# A nanobody interface with a bacterial DUF6036 protein

The target is a bacterial DUF6036 domain-containing protein.

Target sequence: MLSKDYRDILSDLSNSGAEYLLVGAYALASHGLVRATADIDLWVNPTAANAERVAEALAAFGAPADKFSAATFTELDQVLQIGVAPLRIDILTSVSGLQFGAAWARKVIVDLDGLSVPVLCLDDLATNKRATGRPQDIVDLRWLDDSKS

Starting nanobody, numbered sequentially along the chain: QVQLVESGGGSVQAGGSLRLSCVASGDTSRIFIMGWFRQAPGKEREGVAALRVSDGSTYYADSVKGRFTVSLDNAKNTVYLQMNSLKPEDTALYYCAAEDLIRLLLTGGSGFDYWGQGTQVTVSA

Structure prediction before any mutation:
């Protein structure tokens, strides 16, 4: 199921004690909804302590050292891409519509090729899907969008 | 499959109150949003109120804000619409509806996938 690179980055994050959540297509696949054939998306907790652990994991993985530091992972709305298509690893510091702490509390642990992987739950995946929808996709439900709540 | 059954409709005088219930059955774990719609004779169906199951967030049409309250009893898979200070213009057939979480994730979905048969609310002057 997982490529060697994907298994290695997940192991390296776990070994460093980094808090992360599997999101995107591989999260959907881990829930049994699709077959994952694309990039793996990993949402990291953007705290200073966790950023150090993420940087340690990426160093152990062998990611290009000139492309990141611990500071990289404390800044919201960042995406670090590692590797080349079709097997890219995306490290994200934010996910639209969600806060890491709350999503972490709702996580699902899934066995992927013998690894215990923390995965974004289905409800949070749906929340993220709604938050990234095009304006036209939201028009039928715009009265459901209460930015003051 | 999810089935929705409304109840609680009836006739009241203006200023009165009613509480509608919608019981969900079947594969209710698929429900992402539950909501209420209404349709008066000769008019288009319109959204009234909705609730996101995952975090309890609520949404209301401007015409009912402050008068209607949507709530959920997860243990009973039941969403309620408490309607206070009712007006003749609230007269309509009220429908419960739900959005399927899996269909949203797989297709990008737009709108509600499951609908009840409706329950009539009539408000007399």
């Amino acid at each position: 199921m997982l490529s060697k690179d994907y298994r290695d980055i997940l192991s390296d994050l776990s070994n460093s004690g980094a808090e992360y959540l599997l999101v995107g297509a591989y999260a959907l696949a881990s829930h049994g909804l699709v077959r994952a054939t694309a990039d793996i998306d990993l949402w990291v907790n953007p705290t200073a302590a966790n950023a150090e652990r993420v940087a340690e994991a990426l160093a152990a993985f062998g990611a290009p050292a000139d492309k990141f530091s611990a500071a990289t992972f404390t800044e919201l709305d960042q995406v670090l891409q590692i590797g080349v298509a079709p097997l890219r690893i995306d490290i994200l510091t934010s996910v639209s519509g969600l806060q890491f702490g709350a999503a972490w509390a709702r996580k699902v642990i899934v066995d992927l090729d013998g690894l215990s992987v923390p995965v974004l739950c289905l409800d949070d995946l749906a929340t993220n899907k709604r938050a990234t929808g095009r304006p036209q996709d939201i028009v039928d439900l715009r009265w459901l969008d209460d930015s003051k709540s | 499959q999810v089935q929705l059954v409304e109840s609680g409709g009836g006739s009241v005088q203006a200023g009165g109150s009613l509480r509608l219930s919608c019981v969900a059955s079947g594969d209710t774990s698929r429900i992402f949003i539950m909501g209420w719609f209404r349709q008066a004779p000769g008019k288009e169906r319109e959204g009234v109120a909705a609730l996101r199951v995952s975090d309890g967030s609520t949404y209301y049409a401007d015409s009912v804000k402050g008068r209607f309250t949507v709530s959920l009893d997860n243990a009973k898979n039941t969403v309620y619409l408490q309607m206070n200070s009712l007006k003749p213009e609230d007269t309509a057939l009220y429908y419960c509806a739900a959005e399927d979480l899996i269909r949203l994730l797989l297709t990008g979905g737009s709108g509600f996938d499951y609908w009840g048969q409706g329950t009539q609310v009539t408000v007399s002057a």

All structures here are modelled, and every effect on binding is a computational judgement of the predicted interface, with nothing measured.

## CDR2 and the surrounding loops

The first step is Y59→M in the binder's CDR2. The starting design has no reliably modelled binding mode, so Y59 has no assignable partners. Our model suggests that the mutation leaves recognition of the target essentially unchanged. M59 lies against target W143 and D146, apparently to little effect, and the starting sequence remains the working design.

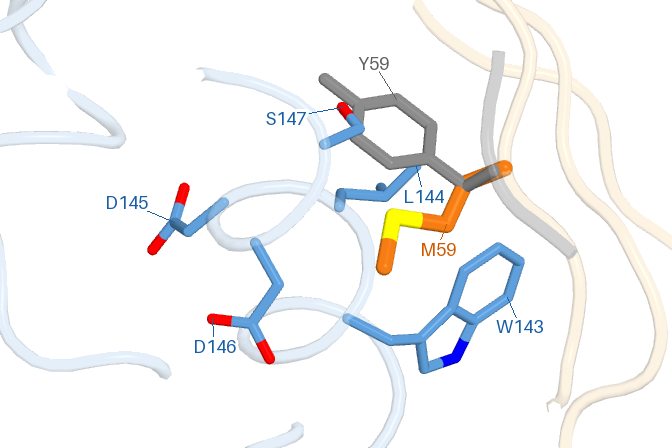
Y59→M near target W143 and D146, with the old side chain gray, the new one orange and target residues blue. The close-ups each come from a single predicted structure, whose polar contacts are dashed; a bond that most other predictions lack is treated as absent in the text.

The next step, Y59→M/L104→F/S110→G, combines that mutation with two in CDR3, again at positions without assignable partners. For this variant, the interface is predicted to bind far better, and it becomes the working design. M59 now meets target I138, L141 and L144, F104 rests against target A126, K129 and R130, and G110 grazes target W143. Since Y59→M alone made no difference, the gain probably needs at least one CDR3 mutation, but this step cannot apportion the credit.

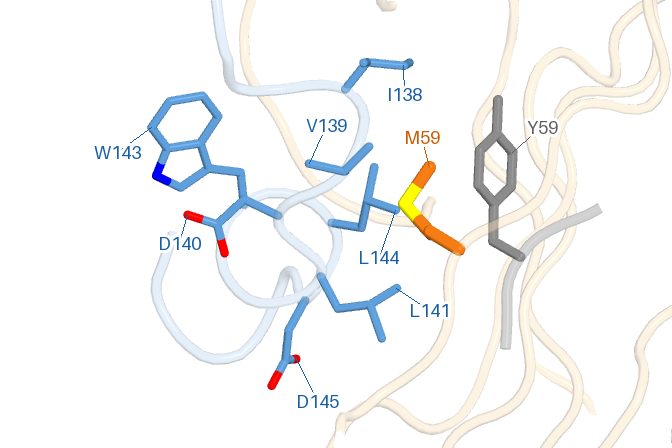
Y59→M from the triple mutant, near target I138, L141 and L144.

In I31→H/L105→A/L106→M, the replaced CDR1 residue I31 only brushes target D123. In CDR3, L105 nestles among target L28, L33, L122, L125 and A126, and L106 touches target L33. Once these mutations are in the sequence, predicted affinity is much lower, and they are discarded. The model finds no dependable binding mode. Shortening L105 would plausibly leave a hydrophobic hollow unfilled, although the other mutations may contribute.

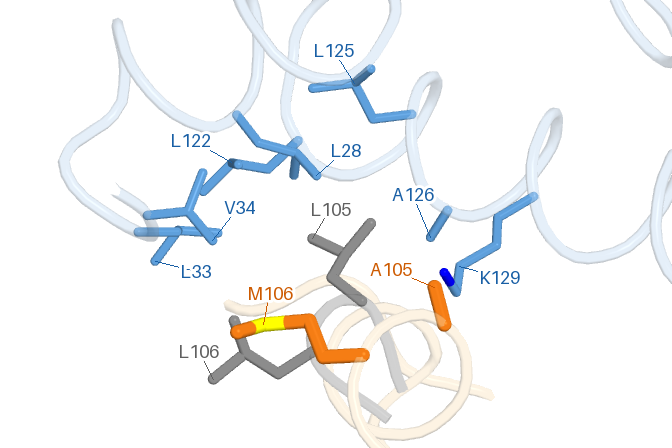
L105→A and L106→M overlaid on the earlier pose, with target L28, L33, L122 and L125.

V53→P alters a CDR2 residue that makes no persistent contact with the target. The variant is predicted to engage the target more strongly than the working design, and replaces it. P53 also has no lasting partner, but binder F32 gains a contact with target T127. Proline restricts the backbone, so it may help indirectly by steadying the neighbouring loops.

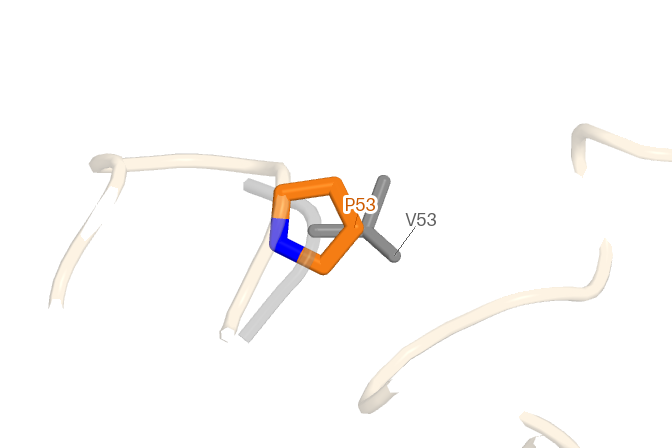
V53→P, with no target residue close enough to be drawn.

## CDR3 and CDR1 along target residues 122–130

F104→L restores the original leucine where the CDR3 phenylalanine meets target A126, K129 and R130. Our model suggests that this greatly hinders recognition, so F104 stays. Leucine retains A126 and K129 but loses R130, and the binder shifts: its L101 gains target A126, while its L105 loses target L33 and L122. The broad aromatic ring probably spans the long lysine and arginine side chains better, holding the adjacent leucine in place.

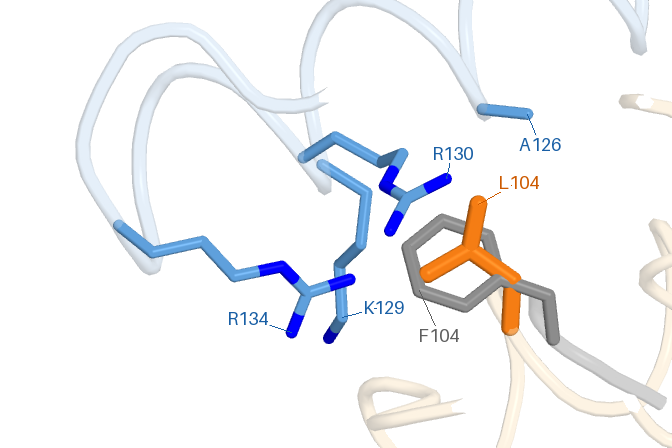
F104→L beside target A126, K129 and R130.

F104→R puts a positive charge at the same site, in place of the ring lying on target A126, K129 and R130. The interface of this variant is computed to bind far worse, and the working design stands. No convincing complex emerges. Arginine probably sacrifices the ring's packing while being repelled by the two basic target residues.

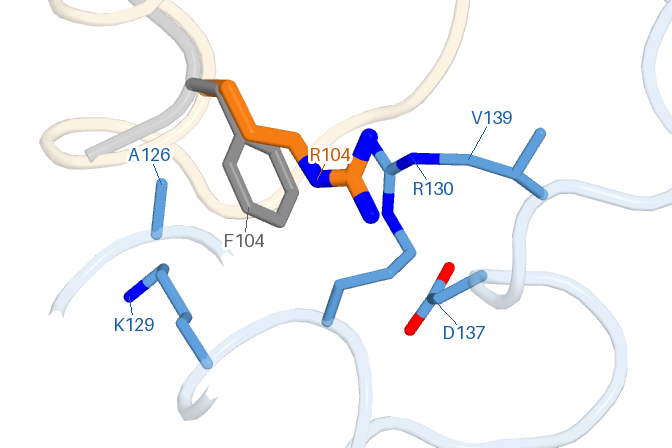
F104→R overlaid on the earlier pose, with target A126, K129 and R130.

L105→V shortens the CDR3 side chain that sits among target L28, L33, L122, L125 and A126. With valine in the sequence, expected affinity is much lower, and leucine is retained. The model can no longer place the binder with confidence. Valine is still hydrophobic, so reach and shape seem to matter here, a reading consistent with the earlier variant containing alanine.

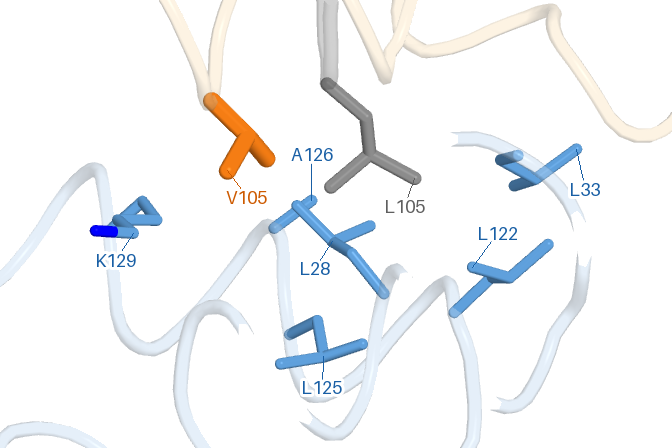
L105→V among target L28, L33, L122, L125 and A126.

F32→Y adds a hydroxyl to the CDR1 ring that contacts target A126 and T127. The variant is predicted to engage the target about as strongly as the working design, which keeps F32. Tyrosine maintains the A126 contact and hydrogen-bonds to both the backbone and side chain of T127. These bonds may merely repay the cost of removing water from the polar groups.

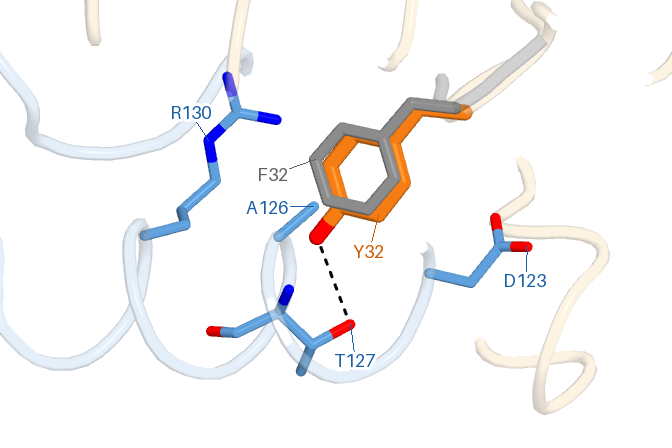
F32→Y beside target A126 and T127.

I102→F enlarges a CDR3 residue that leans on target L33. Our model suggests that the mutation severely hinders recognition, and it is dropped. The variant has no well-defined position on the target. A rigid ring may be too bulky for a site that accommodates an aliphatic side chain.

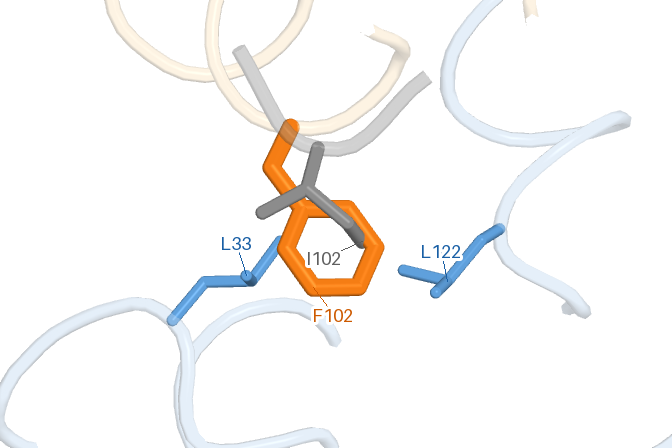
I102→F near target L33 and L122.

L101→P replaces the CDR3 leucine that lies against target L122 and D123. For this variant, the modelled interface binds far worse, so L101 remains. Again no reliable binding mode is found. Proline shortens the side chain, removes a backbone hydrogen-bond donor and constrains the loop, any of which could displace the hydrophobic residues that follow.

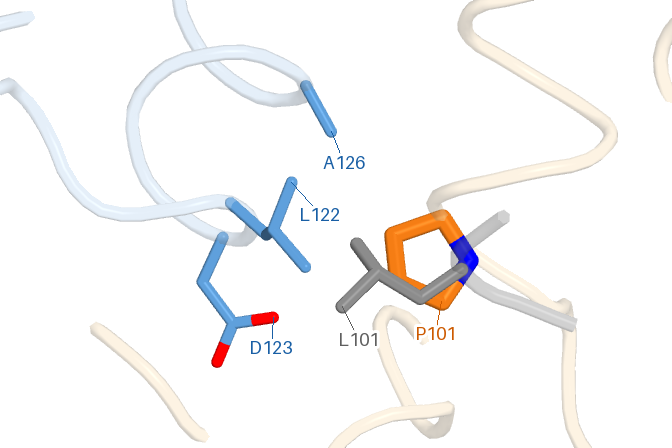
L101→P near target L122, D123 and A126.

## Around target R130 and R142

I33→E introduces an acid in CDR1, where isoleucine makes only glancing contact with target R130. Once it is in the sequence, predicted affinity is higher, and the variant becomes the working design. E33 forms salt bridges with target R130 and R142. Binder R52 also comes close to R130, a pairing of like charges, but the favourable interactions of the new carboxylate appear to outweigh it.

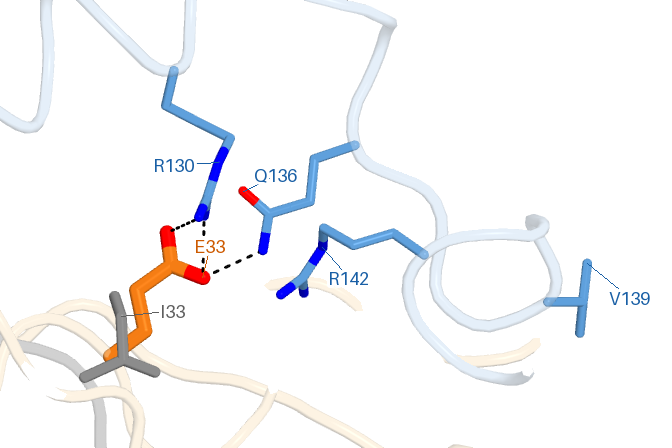
I33→E with target R130 and R142.

G110→E places an acid in CDR3, where glycine now just skims target R142 and D146. The variant is predicted to engage the target more strongly than the working design, and is carried forward. E110 forms salt bridges with target R130 and R142, the pose shifts, and binder M59 gains a contact with target W143. The arginine pair seems able to use further negative charge, although the repositioning may also help.

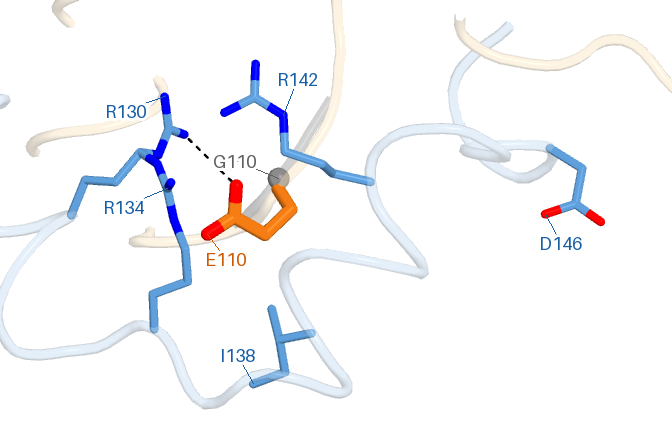
G110→E with target R130, R142 and D146.

## Along the CDR3 loop

I102→L changes the branching of the side chain resting on target L33. Our model suggests no appreciable effect on recognition, and I102 is kept. Leucine preserves that contact while the binder shifts. Framework F37 reaches target L144 and framework R45 forms a salt bridge with target D145, whereas binder E33 and F112 lose target R142. These changes may cancel, and the site appears to tolerate an aliphatic residue of equal size more readily than phenylalanine.

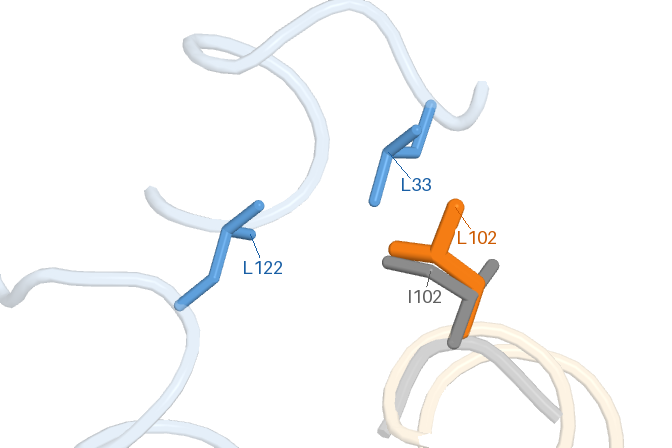
I102→L near target L33 and L122.

F104→S substitutes a small polar residue for the ring covering target A126, K129 and R130. The resulting interface is predicted to bind far worse, and the mutation is rejected. The model yields no trustworthy complex. Together with leucine and arginine, serine suggests that this position needs a broad, uncharged surface.

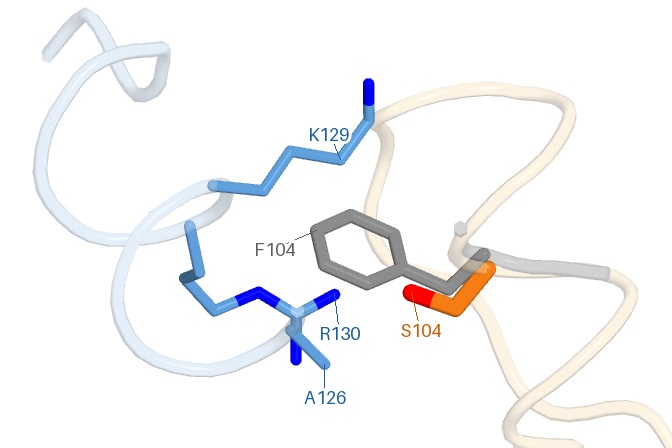
F104→S overlaid on the earlier pose, with target A126, K129 and R130.

R103→P changes a CDR3 residue with no stable target partner. With proline in the sequence, computed affinity is much lower, so R103 stays. P103 makes no lasting contact either, but binder L101 loses target D123 and binder E110 loses its salt bridge to target R130. Proline probably distorts the loop that presents these side chains.

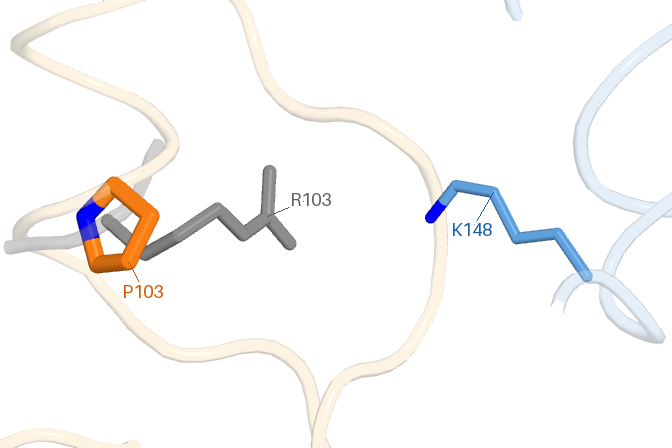
R103→P with target K148.

G111→R adds a long basic side chain in CDR3, where glycine lightly touches target R142 and D145. The variant is expected to engage the target about as strongly as the working design, and is not adopted. R111 only grazes target D146, forming no salt bridge, and binder F32 loses its contact with target R130. Proximity to acidic residues seems insufficient without a well-placed pairing.

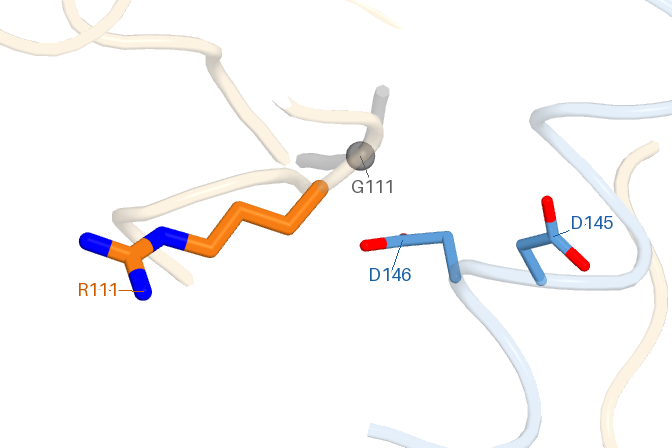
G111→R near target D145 and D146.

## The complex as a whole

The best design carries I33→E/V53→P/Y59→M/L104→F/S110→E. It is predicted to bind far better than the starting nanobody, and its interface is modelled with confidence.

Final sequence: QVQLVESGGGSVQAGGSLRLSCVASGDTSRIFEMGWFRQAPGKEREGVAALRPSDGSTMYADSVKGRFTVSLDNAKNTVYLQMNSLKPEDTALYYCAAEDLIRFLLTGGEGFDYWGQGTQVTVSA

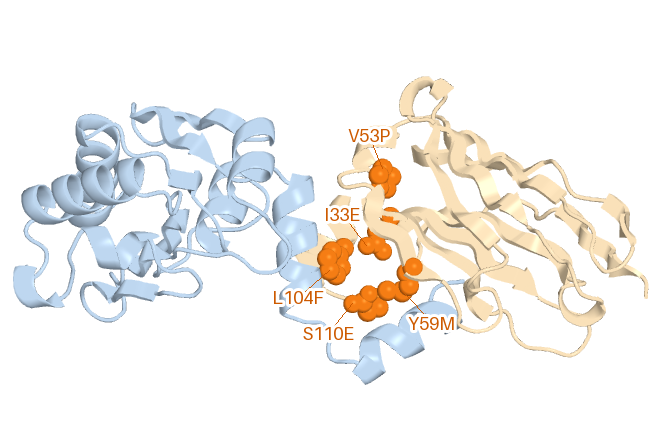
The final complex, with the target pale blue, the binder pale orange and side chains that differ from the start as orange spheres.

## What the target asks of a binder

The predictions favour a hydrophobic CDR3 segment with closely fitted side chains. Binder position 105 prefers a full-length leucine against target L28, L122, L125 and A126, and position 104 an aromatic ring across target A126, K129 and R130. Binder L101 covers target L122 and D123, while isoleucine or leucine at 102 joins L106 on target L33. In CDR1, phenylalanine and tyrosine serve about equally at position 32.

They also favour negative charge facing target R130 and R142, supplied by glutamates at binder positions 33 and 110 alongside the original E99. Binder M59, F37 and the backbone of G47 meet target W143, although no step isolates a benefit from these contacts.

The models argue against smaller or positively charged residues at binder position 104, shortening at 105 and an aromatic ring at 102. Proline is favoured at 53 in CDR2, but is best avoided at 101 and 103, where the shape of CDR3 appears to matter even for a residue without a steady target contact.